# Tuning an antibody against UPF0225 protein EBB59_09600

The starting design is an antibody Fv whose heavy-chain and light-chain loops rest against strands and an adjoining loop of the target, UPF0225 protein EBB59_09600 from Gammaproteobacteria.

Target: MKAETCPCDRARAYADCCGRLHAGAPAADAEALMRSRYSAYVLGAEDYLRASWHPSTRPQGPLLEALTRLKWLRLKVLAHRRCDDDHAEVEFVARYLDNGRHRQLRENSRFRREAGRWYYVDGDIG

Starting design: VH: QVQLVQSGAEVKKPGSSVKVSCKASGGTFSDSHIHWVRQAPGQGLEWMGGIAPRYGTTDYNQRFKGRVTITADESTSTAYMELSSLRSEDTAVYYCARIILDDEEFHMSTYWGQGTLVTVSS VL: DIVMTQTPLSLSVTPGQPASISCRSSQSLPTDLFSPQRHWYLQKPGQSPQLLIYFASDRASGVPDRFSGSGSGTDFTLKISRVEAEDVGVYYCMQDFKDTATFGQGTKLEIK

Here is the predicted structure of the unmutated complex.
Amino acid sequence: MKAETCPCDRARAYADCCGRLHAGAPAADAEALMRSRYSAYVLGAEDYLRASWHPSTRPQGPLLEALTRLKWLRLKVLAHRRCDDDHAEVEFVARYLDNGRHRQLRENSRFRREAGRWYYVDGDIG
Amino acid sequence: QVQLVQSGAEVKKPGSSVKVSCKASGGTFSDSHIHWVRQAPGQGLEWMGGIAPRYGTTDYNQRFKGRVTITADESTSTAYMELSSLRSEDTAVYYCARIILDDEEFHMSTYWGQGTLVTVSS
Amino acid sequence: DIVMTQTPLSLSVTPGQPASISCRSSQSLPTDLFSPQRHWYLQKPGQSPQLLIYFASDRASGVPDRFSGSGSGTDFTLKISRVEAEDVGVYYCMQDFKDTATFGQGTKLEIK
């Protein structure tokens, strides 16, 4: 999968989209963070996933070991809800192939803003 | 356009084996996932297993305990299901189904064969 | 072993009226990236099965918008907002998880 277009949005260049966030720019909102984390899963950017995870919920150990075989197909954002200035939720669908089997991840993800940066907290998988 | 054609009905004795074919046309055979599902008379659907030809991976319903073998021949675009050690309760219509993904339209389609009746009787 | 239980097993509906079919998984599976996938199939009289709803709520190609699916965890529902004569048949839910698929026992829908 080439990084020329952004994994999160086929209409945008990676360098002008999630690539900025992967290079260190803060996400403007929770949706931008969620999209950048999806792109990180596609590109195998494990350090970014760990750094963007809120410390209170961050998993220990490898994040991507079992996922490198997956072929990510498409992301669709369903809803973005701002609970307040520092709390938000983003609901999305991500579709992928696992050994030819069509799979879908649907999640309502919760995000928190601290010291000017958004972090992924956890989510409900539907 | 997309079509699955299965081999004809068979009558078998207990203890024998049957091999049902499923020939696909349309689309790219190696990119699809082929499943086998059976339906005994008056009963519901029962999944038997499936194959992803591109990956060479097969999955089986453990209920059959190794009596089922699923294979595919890419050169003829044909999948096969072989059921061994047949019993009278294996009398059923056997279906193949093909899953085709269209990520540009963000949707999935399946196509089913016409079914193959296998009758196991002495 | 996961069992998918459908209710009701049979229903008779006046044309134009709504119908609802429920499906329940015998166990709740851990949620993560590899969550179970859930689908609904329709088998019309004398025909092979056909996909109706996939991924719990997406309609297959050509399926009218009067069909909708919903649910999470162990409970899934198929709804038909206005039943038509062409909707007669047996409806099956199915769960696809890891390397195993399991069908419910089926729900026969008839027209009054």

All structures and binding outcomes here are computed predictions, not measurements. Numbering runs sequentially along each chain. Every round modifies the working design, the best so far.

## Round 1: heavy-chain p.Ala52Ser and p.Phe106Gly

Problem: Heavy-chain Ala52 grazes target Asn99 and Gly100, while heavy-chain Phe106 lies against target Arg74, Lys76, Val93 and Arg95. Is this variant's predicted binding better, worse or the same?

Solution: Far worse, and it is dropped. No reliable pose emerges, but losing the aromatic ring is a plausible cause.

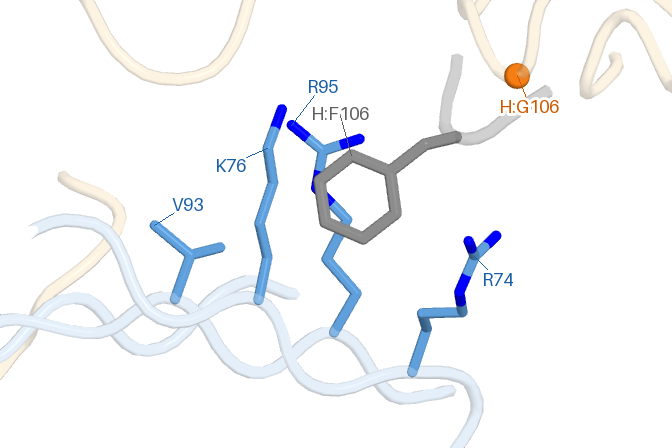
Heavy-chain p.Phe106Gly, overlaid on the earlier pose, near target Arg74, Lys76, Val93 and Arg95 (old side chain gray, new orange, target blue). The close-ups each come from a single predicted structure, whose polar contacts are dashed; the text follows the consensus of the predictions, so the two can differ.

## Round 2: heavy-chain p.Asp103Phe; light-chain p.Asp58Asn

Problem: These aspartates form salt bridges with target Arg10 and Arg95, respectively. Does replacing them improve predicted binding?

Solution: No, it worsens, and neither substitution stays. The pose is uncertain; removing acidic partners for two arginines may be responsible.

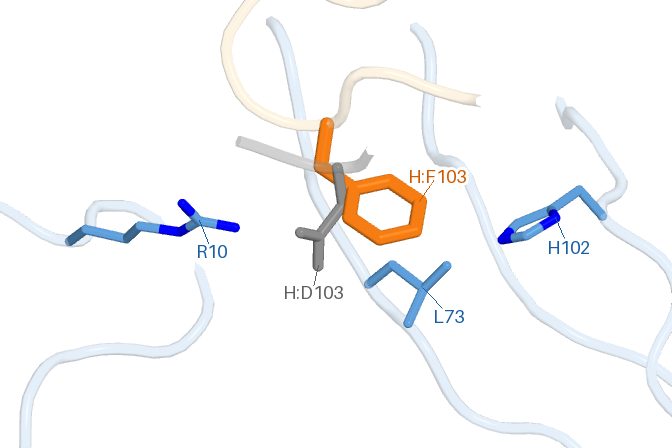
Heavy-chain p.Asp103Phe near target Arg10, Leu73 and His102.

## Round 3: heavy-chain p.Asp103Phe; light-chain p.Gln37Ile and p.Ala56Val

Problem: Heavy-chain Asp103 pairs with target Arg10, light-chain Gln37 hydrogen-bonds to target Gln104's backbone, and light-chain Ala56 lacks steady contact. Would you expect a looser hold?

Solution: Yes, the predicted hold is far looser, so all are dropped. Placement is unreliable, but hydrophobic side chains cannot reproduce those polar bonds.

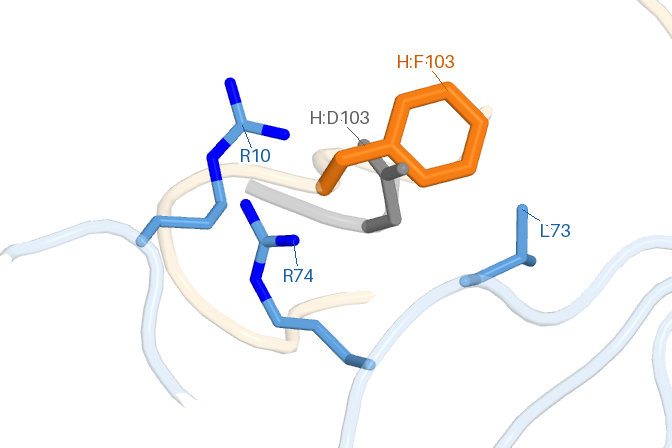
Heavy-chain p.Asp103Phe near target Arg10, Leu73 and Arg74.

## Round 4: heavy-chain p.Glu104Trp; light-chain p.Ser35Ile and p.Asp58Gln

Problem: Heavy-chain Glu104 makes a backbone hydrogen bond to target Arg74. Light-chain Ser35 brushes target Ile125, and light-chain Asp58 pairs with target Arg95. Does binding weaken or strengthen?

Solution: Modelled binding weakens greatly, and the working design stands. Without a dependable pose, the cause remains unclear.

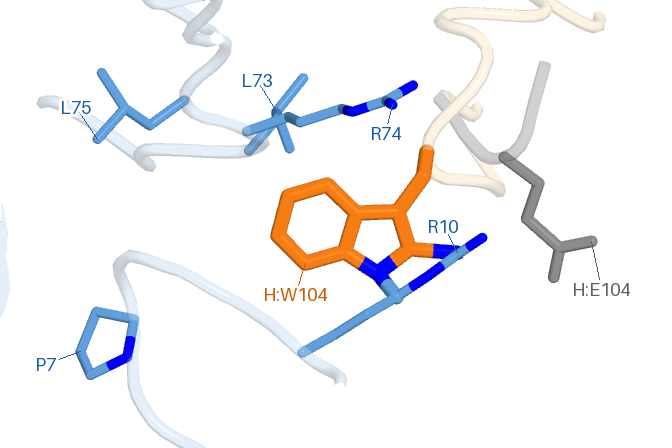
Heavy-chain p.Glu104Trp near target Arg10, Leu73 and Arg74.

## Round 5: heavy-chain p.His33Glu

Problem: Heavy-chain His33 rests against target Arg101. What would you expect from glutamate?

Solution: Expect stronger binding; this becomes the working design. The glutamate still meets target Arg101 and hydrogen-bonds to target His102's backbone and side chain. These bonds, with negative charge beside an arginine, probably outweigh the contacts lost elsewhere.

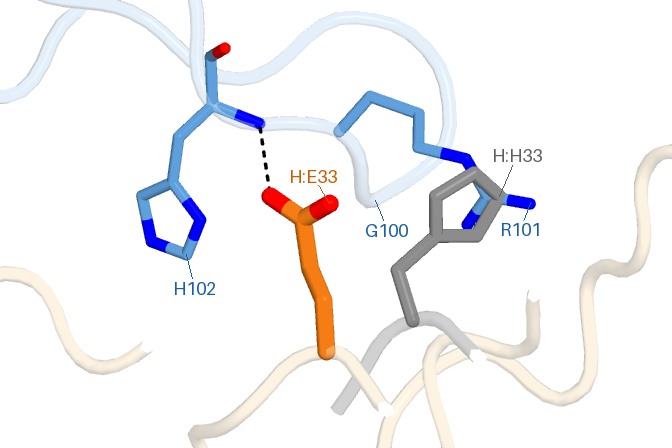
Heavy-chain p.His33Glu near target Gly100, Arg101 and His102.

## Round 6: heavy-chain p.Phe106Ile; light-chain p.Tyr54Gln and p.Lys98Asp

Problem: Heavy-chain Phe106 covers the patch around target Val93. Light-chain Tyr54 skims target Arg95, and light-chain Lys98 makes a backbone hydrogen bond to target Arg103. Is predicted binding better, worse or unchanged?

Solution: Far worse, so none stays. The isoleucine reaches only target Lys76, and both light-chain positions lack steady contact, suggesting too much of the interface is lost.

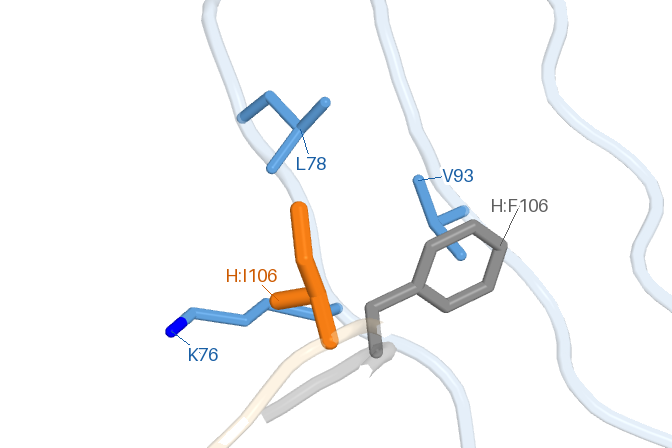
Heavy-chain p.Phe106Ile, with the old binder overlaid on the new pose, near target Lys76, Leu78 and Val93.

## Round 7: heavy-chain p.Glu104Trp

Problem: Heavy-chain Glu104 now only grazes target Arg74. Does tryptophan improve binding?

Solution: No, predicted binding stays about the same, and glutamate remains. The tryptophan makes a backbone hydrogen bond to target Arg74, but its ring apparently adds little. This hints that the light-chain substitutions drive the loss in round 4.

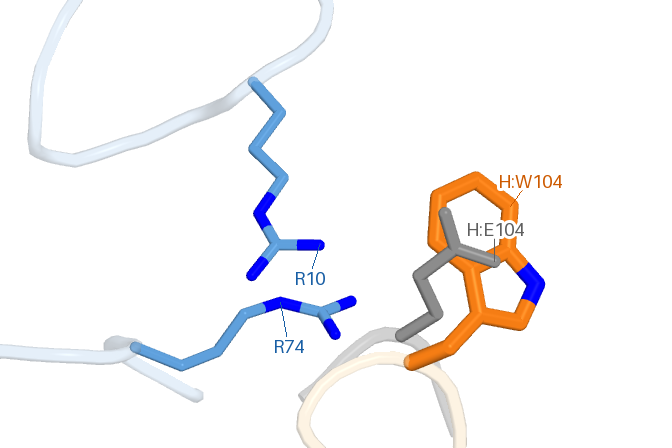
Heavy-chain p.Glu104Trp near target Arg10 and Arg74.

## Round 8: heavy-chain p.Asp59Ser; light-chain p.Phe55Met

Problem: Heavy-chain Asp59 forms a salt bridge with target Arg101; light-chain Phe55 lies against target Arg95, Arg103 and Gln104. Would the hold loosen?

Solution: Yes, it is predicted to loosen, and both are dropped. The serine offers target Arg101 only a hydrogen bond, and the methionine retains only target Gln104. Either loss could matter.

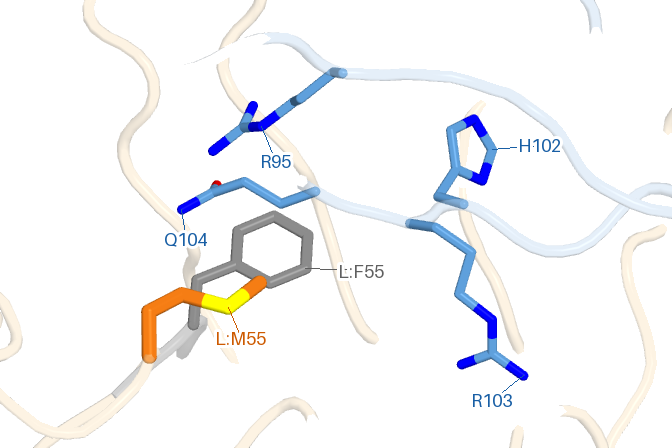
Light-chain p.Phe55Met near target Arg95, Arg103 and Gln104.

## Round 9: heavy-chain p.Glu33His; light-chain p.Gln37Asp

Problem: Heavy-chain Glu33 hydrogen-bonds to target His102, and light-chain Gln37 to target Gln104's backbone. Do these substitutions weaken or strengthen binding?

Solution: They sharply weaken computed binding and are discarded. The aspartate gains a salt bridge with target Arg103, but both positions lose their hydrogen bonds, which likely costs more.

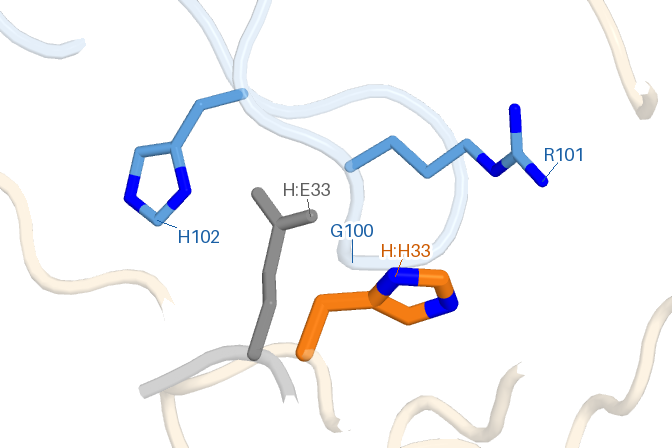
Heavy-chain p.Glu33His near target Gly100, Arg101 and His102.

## Round 10: heavy-chain p.Leu101Tyr and p.His107Thr

Problem: Heavy-chain Leu101 touches target Arg95 and His102, while heavy-chain His107 scarcely reaches that arginine. What would you expect?

Solution: Expect stronger binding; both carry forward. The tyrosine rests on target His102, and the threonine makes a backbone hydrogen bond to target Arg95. Heavy-chain Asp103 now bonds to both target residues, suggesting a better-seated loop, although heavy-chain Glu33 loses some contact.

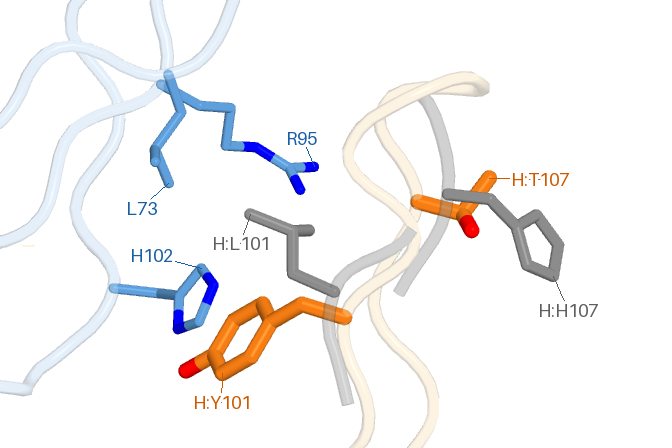
Heavy-chain p.Leu101Tyr and p.His107Thr near target Leu73, Arg95 and His102.

## Round 11: heavy-chain p.Tyr101His; light-chain p.Phe34Tyr and p.Ser57Arg

Problem: Heavy-chain Tyr101 meets target His102. Light-chain Phe34 covers target Ala66, Leu67 and Leu70, and light-chain Ser57 brushes target Arg106. Is predicted binding better, worse or the same?

Solution: Better, and all join the working design. The histidine still meets target His102. The new tyrosine keeps the leucine contacts, reaches target Asp98 and hydrogen-bonds to target Ala66's backbone. The arginine bonds to target Gly126's backbone, despite lying against like-charged target Arg106. The added bonds may explain the shared gain.

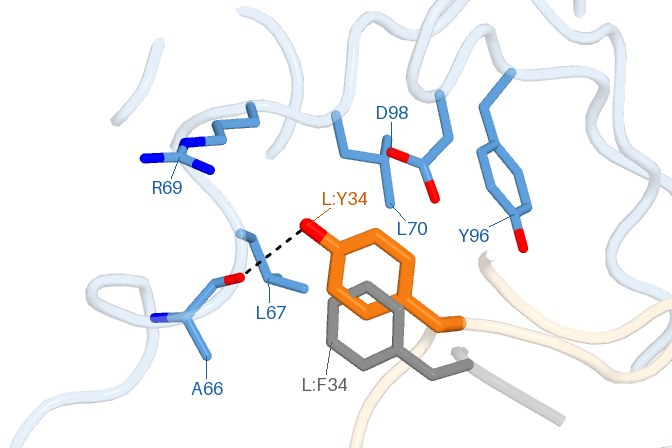
Light-chain p.Phe34Tyr near target Ala66, Leu67, Leu70 and Asp98.

## Round 12: light-chain p.Ser35Thr and p.Phe97Tyr

Problem: Light-chain Ser35 touches target Leu105 and makes a backbone hydrogen bond to target Tyr96; light-chain Phe97 skims target Arg103. Does binding improve?

Solution: No, modelled binding is about level, and neither stays. The tyrosine remains peripheral, while the threonine adds hydrogen bonds to target Tyr96 and Gln104. The contacts do not explain the lack of gain.

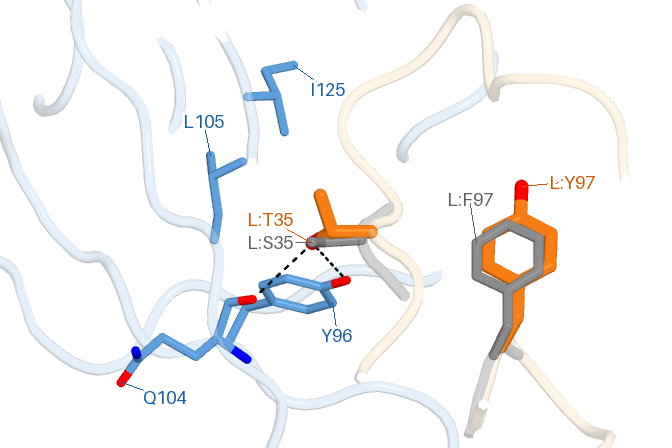
Light-chain p.Ser35Thr and p.Phe97Tyr with target Tyr96, Gln104 and Leu105.

## Round 13: heavy-chain p.Asp31Asn; light-chain p.Leu33Met

Problem: Heavy-chain Asp31 has no lasting contact; light-chain Leu33 nestles against target Tyr41, Leu67 and Trp72. Would you expect the hold to loosen?

Solution: No, the predicted hold is roughly unchanged, and the working design stands. Methionine touches the same residues, so either hydrophobic side chain seems to fit.

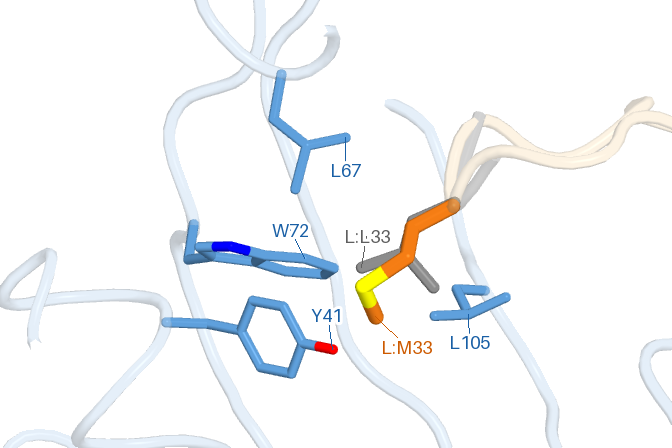
Light-chain p.Leu33Met near target Tyr41, Leu67 and Trp72.

## Round 14: heavy-chain p.Met108Asp; light-chain p.Gln37Glu and p.Asp96Tyr

Problem: Heavy-chain Met108 grazes target Arg95. Light-chain Gln37 bonds to target Gln104's backbone, and light-chain Asp96 pairs with target Arg101 and Arg103. Does binding weaken or strengthen?

Solution: Predicted binding weakens greatly, so all are dropped. The new aspartate and glutamate pair with target Arg95 and Arg103, respectively, but the backbone bond disappears, and the tyrosine merely hydrogen-bonds to target Arg101. The new salt bridges apparently cannot compensate.

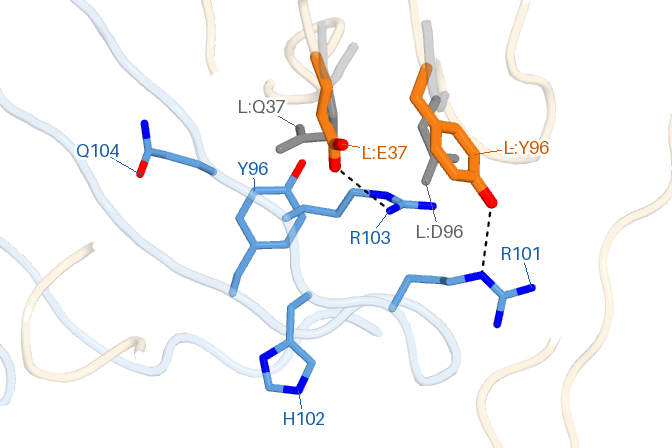
Light-chain p.Gln37Glu and p.Asp96Tyr near target Arg101, Arg103 and Gln104.

## Round 15: heavy-chain p.His35Trp and p.Phe106His; light-chain p.Arg57Gln

Problem: Heavy-chain His35 touches target Arg101, heavy-chain Phe106 covers the patch around target Val93, and light-chain Arg57 meets target Arg106 and Gly126. What would you expect?

Solution: Expect weaker binding; none is kept. The tryptophan and glutamine make only glancing contact. The new histidine retains target Lys76 and Arg95 but loses target Arg74, Leu75 and Val93. Reduced packing probably contributes.

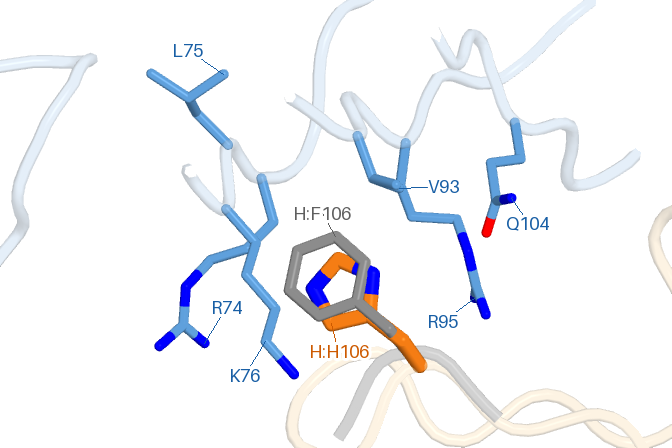
Heavy-chain p.Phe106His near target Arg74, Lys76, Val93 and Arg95.

## The final design

The best design overall comes from round 11: VH: QVQLVQSGAEVKKPGSSVKVSCKASGGTFSDSEIHWVRQAPGQGLEWMGGIAPRYGTTDYNQRFKGRVTITADESTSTAYMELSSLRSEDTAVYYCARIIHDDEEFTMSTYWGQGTLVTVSS VL: DIVMTQTPLSLSVTPGQPASISCRSSQSLPTDLYSPQRHWYLQKPGQSPQLLIYFARDRASGVPDRFSGSGSGTDFTLKISRVEAEDVGVYYCMQDFKDTATFGQGTKLEIK

It carries heavy-chain p.His33Glu, p.Leu101His and p.His107Thr with light-chain p.Phe34Tyr and p.Ser57Arg. Its interface is confidently modelled, and its predicted binding is far better than the starting design's.

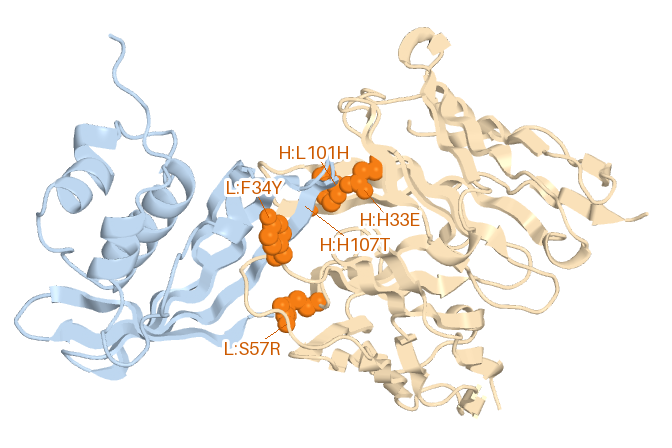
The final complex, with the target pale blue, the binder pale orange and side chains differing from the start as orange spheres.

## What this target wants

The predictions favor well-placed acids facing the target's basic surface: heavy-chain Glu33, Asp59 and Asp103 and light-chain Asp96, around target Arg95, Arg101 and Arg103. Only heavy-chain Glu33 shows its benefit in isolation; the other preferences are inferred from grouped substitutions.

For packing, they favor phenylalanine at heavy-chain 106 and light-chain 55, and leucine or methionine at light-chain 33. Hydrogen bonds involving backbone, from light-chain Tyr34, Gln37 and Arg57 and heavy-chain Thr107, appear to secure the fit.

They discourage shrinking heavy-chain Phe106, removing established salt bridges, or replacing light-chain Gln37 with an acid or a hydrophobic residue. Even beside an arginine, an amide that donates a hydrogen bond to the target's backbone may be worth more than another negative charge.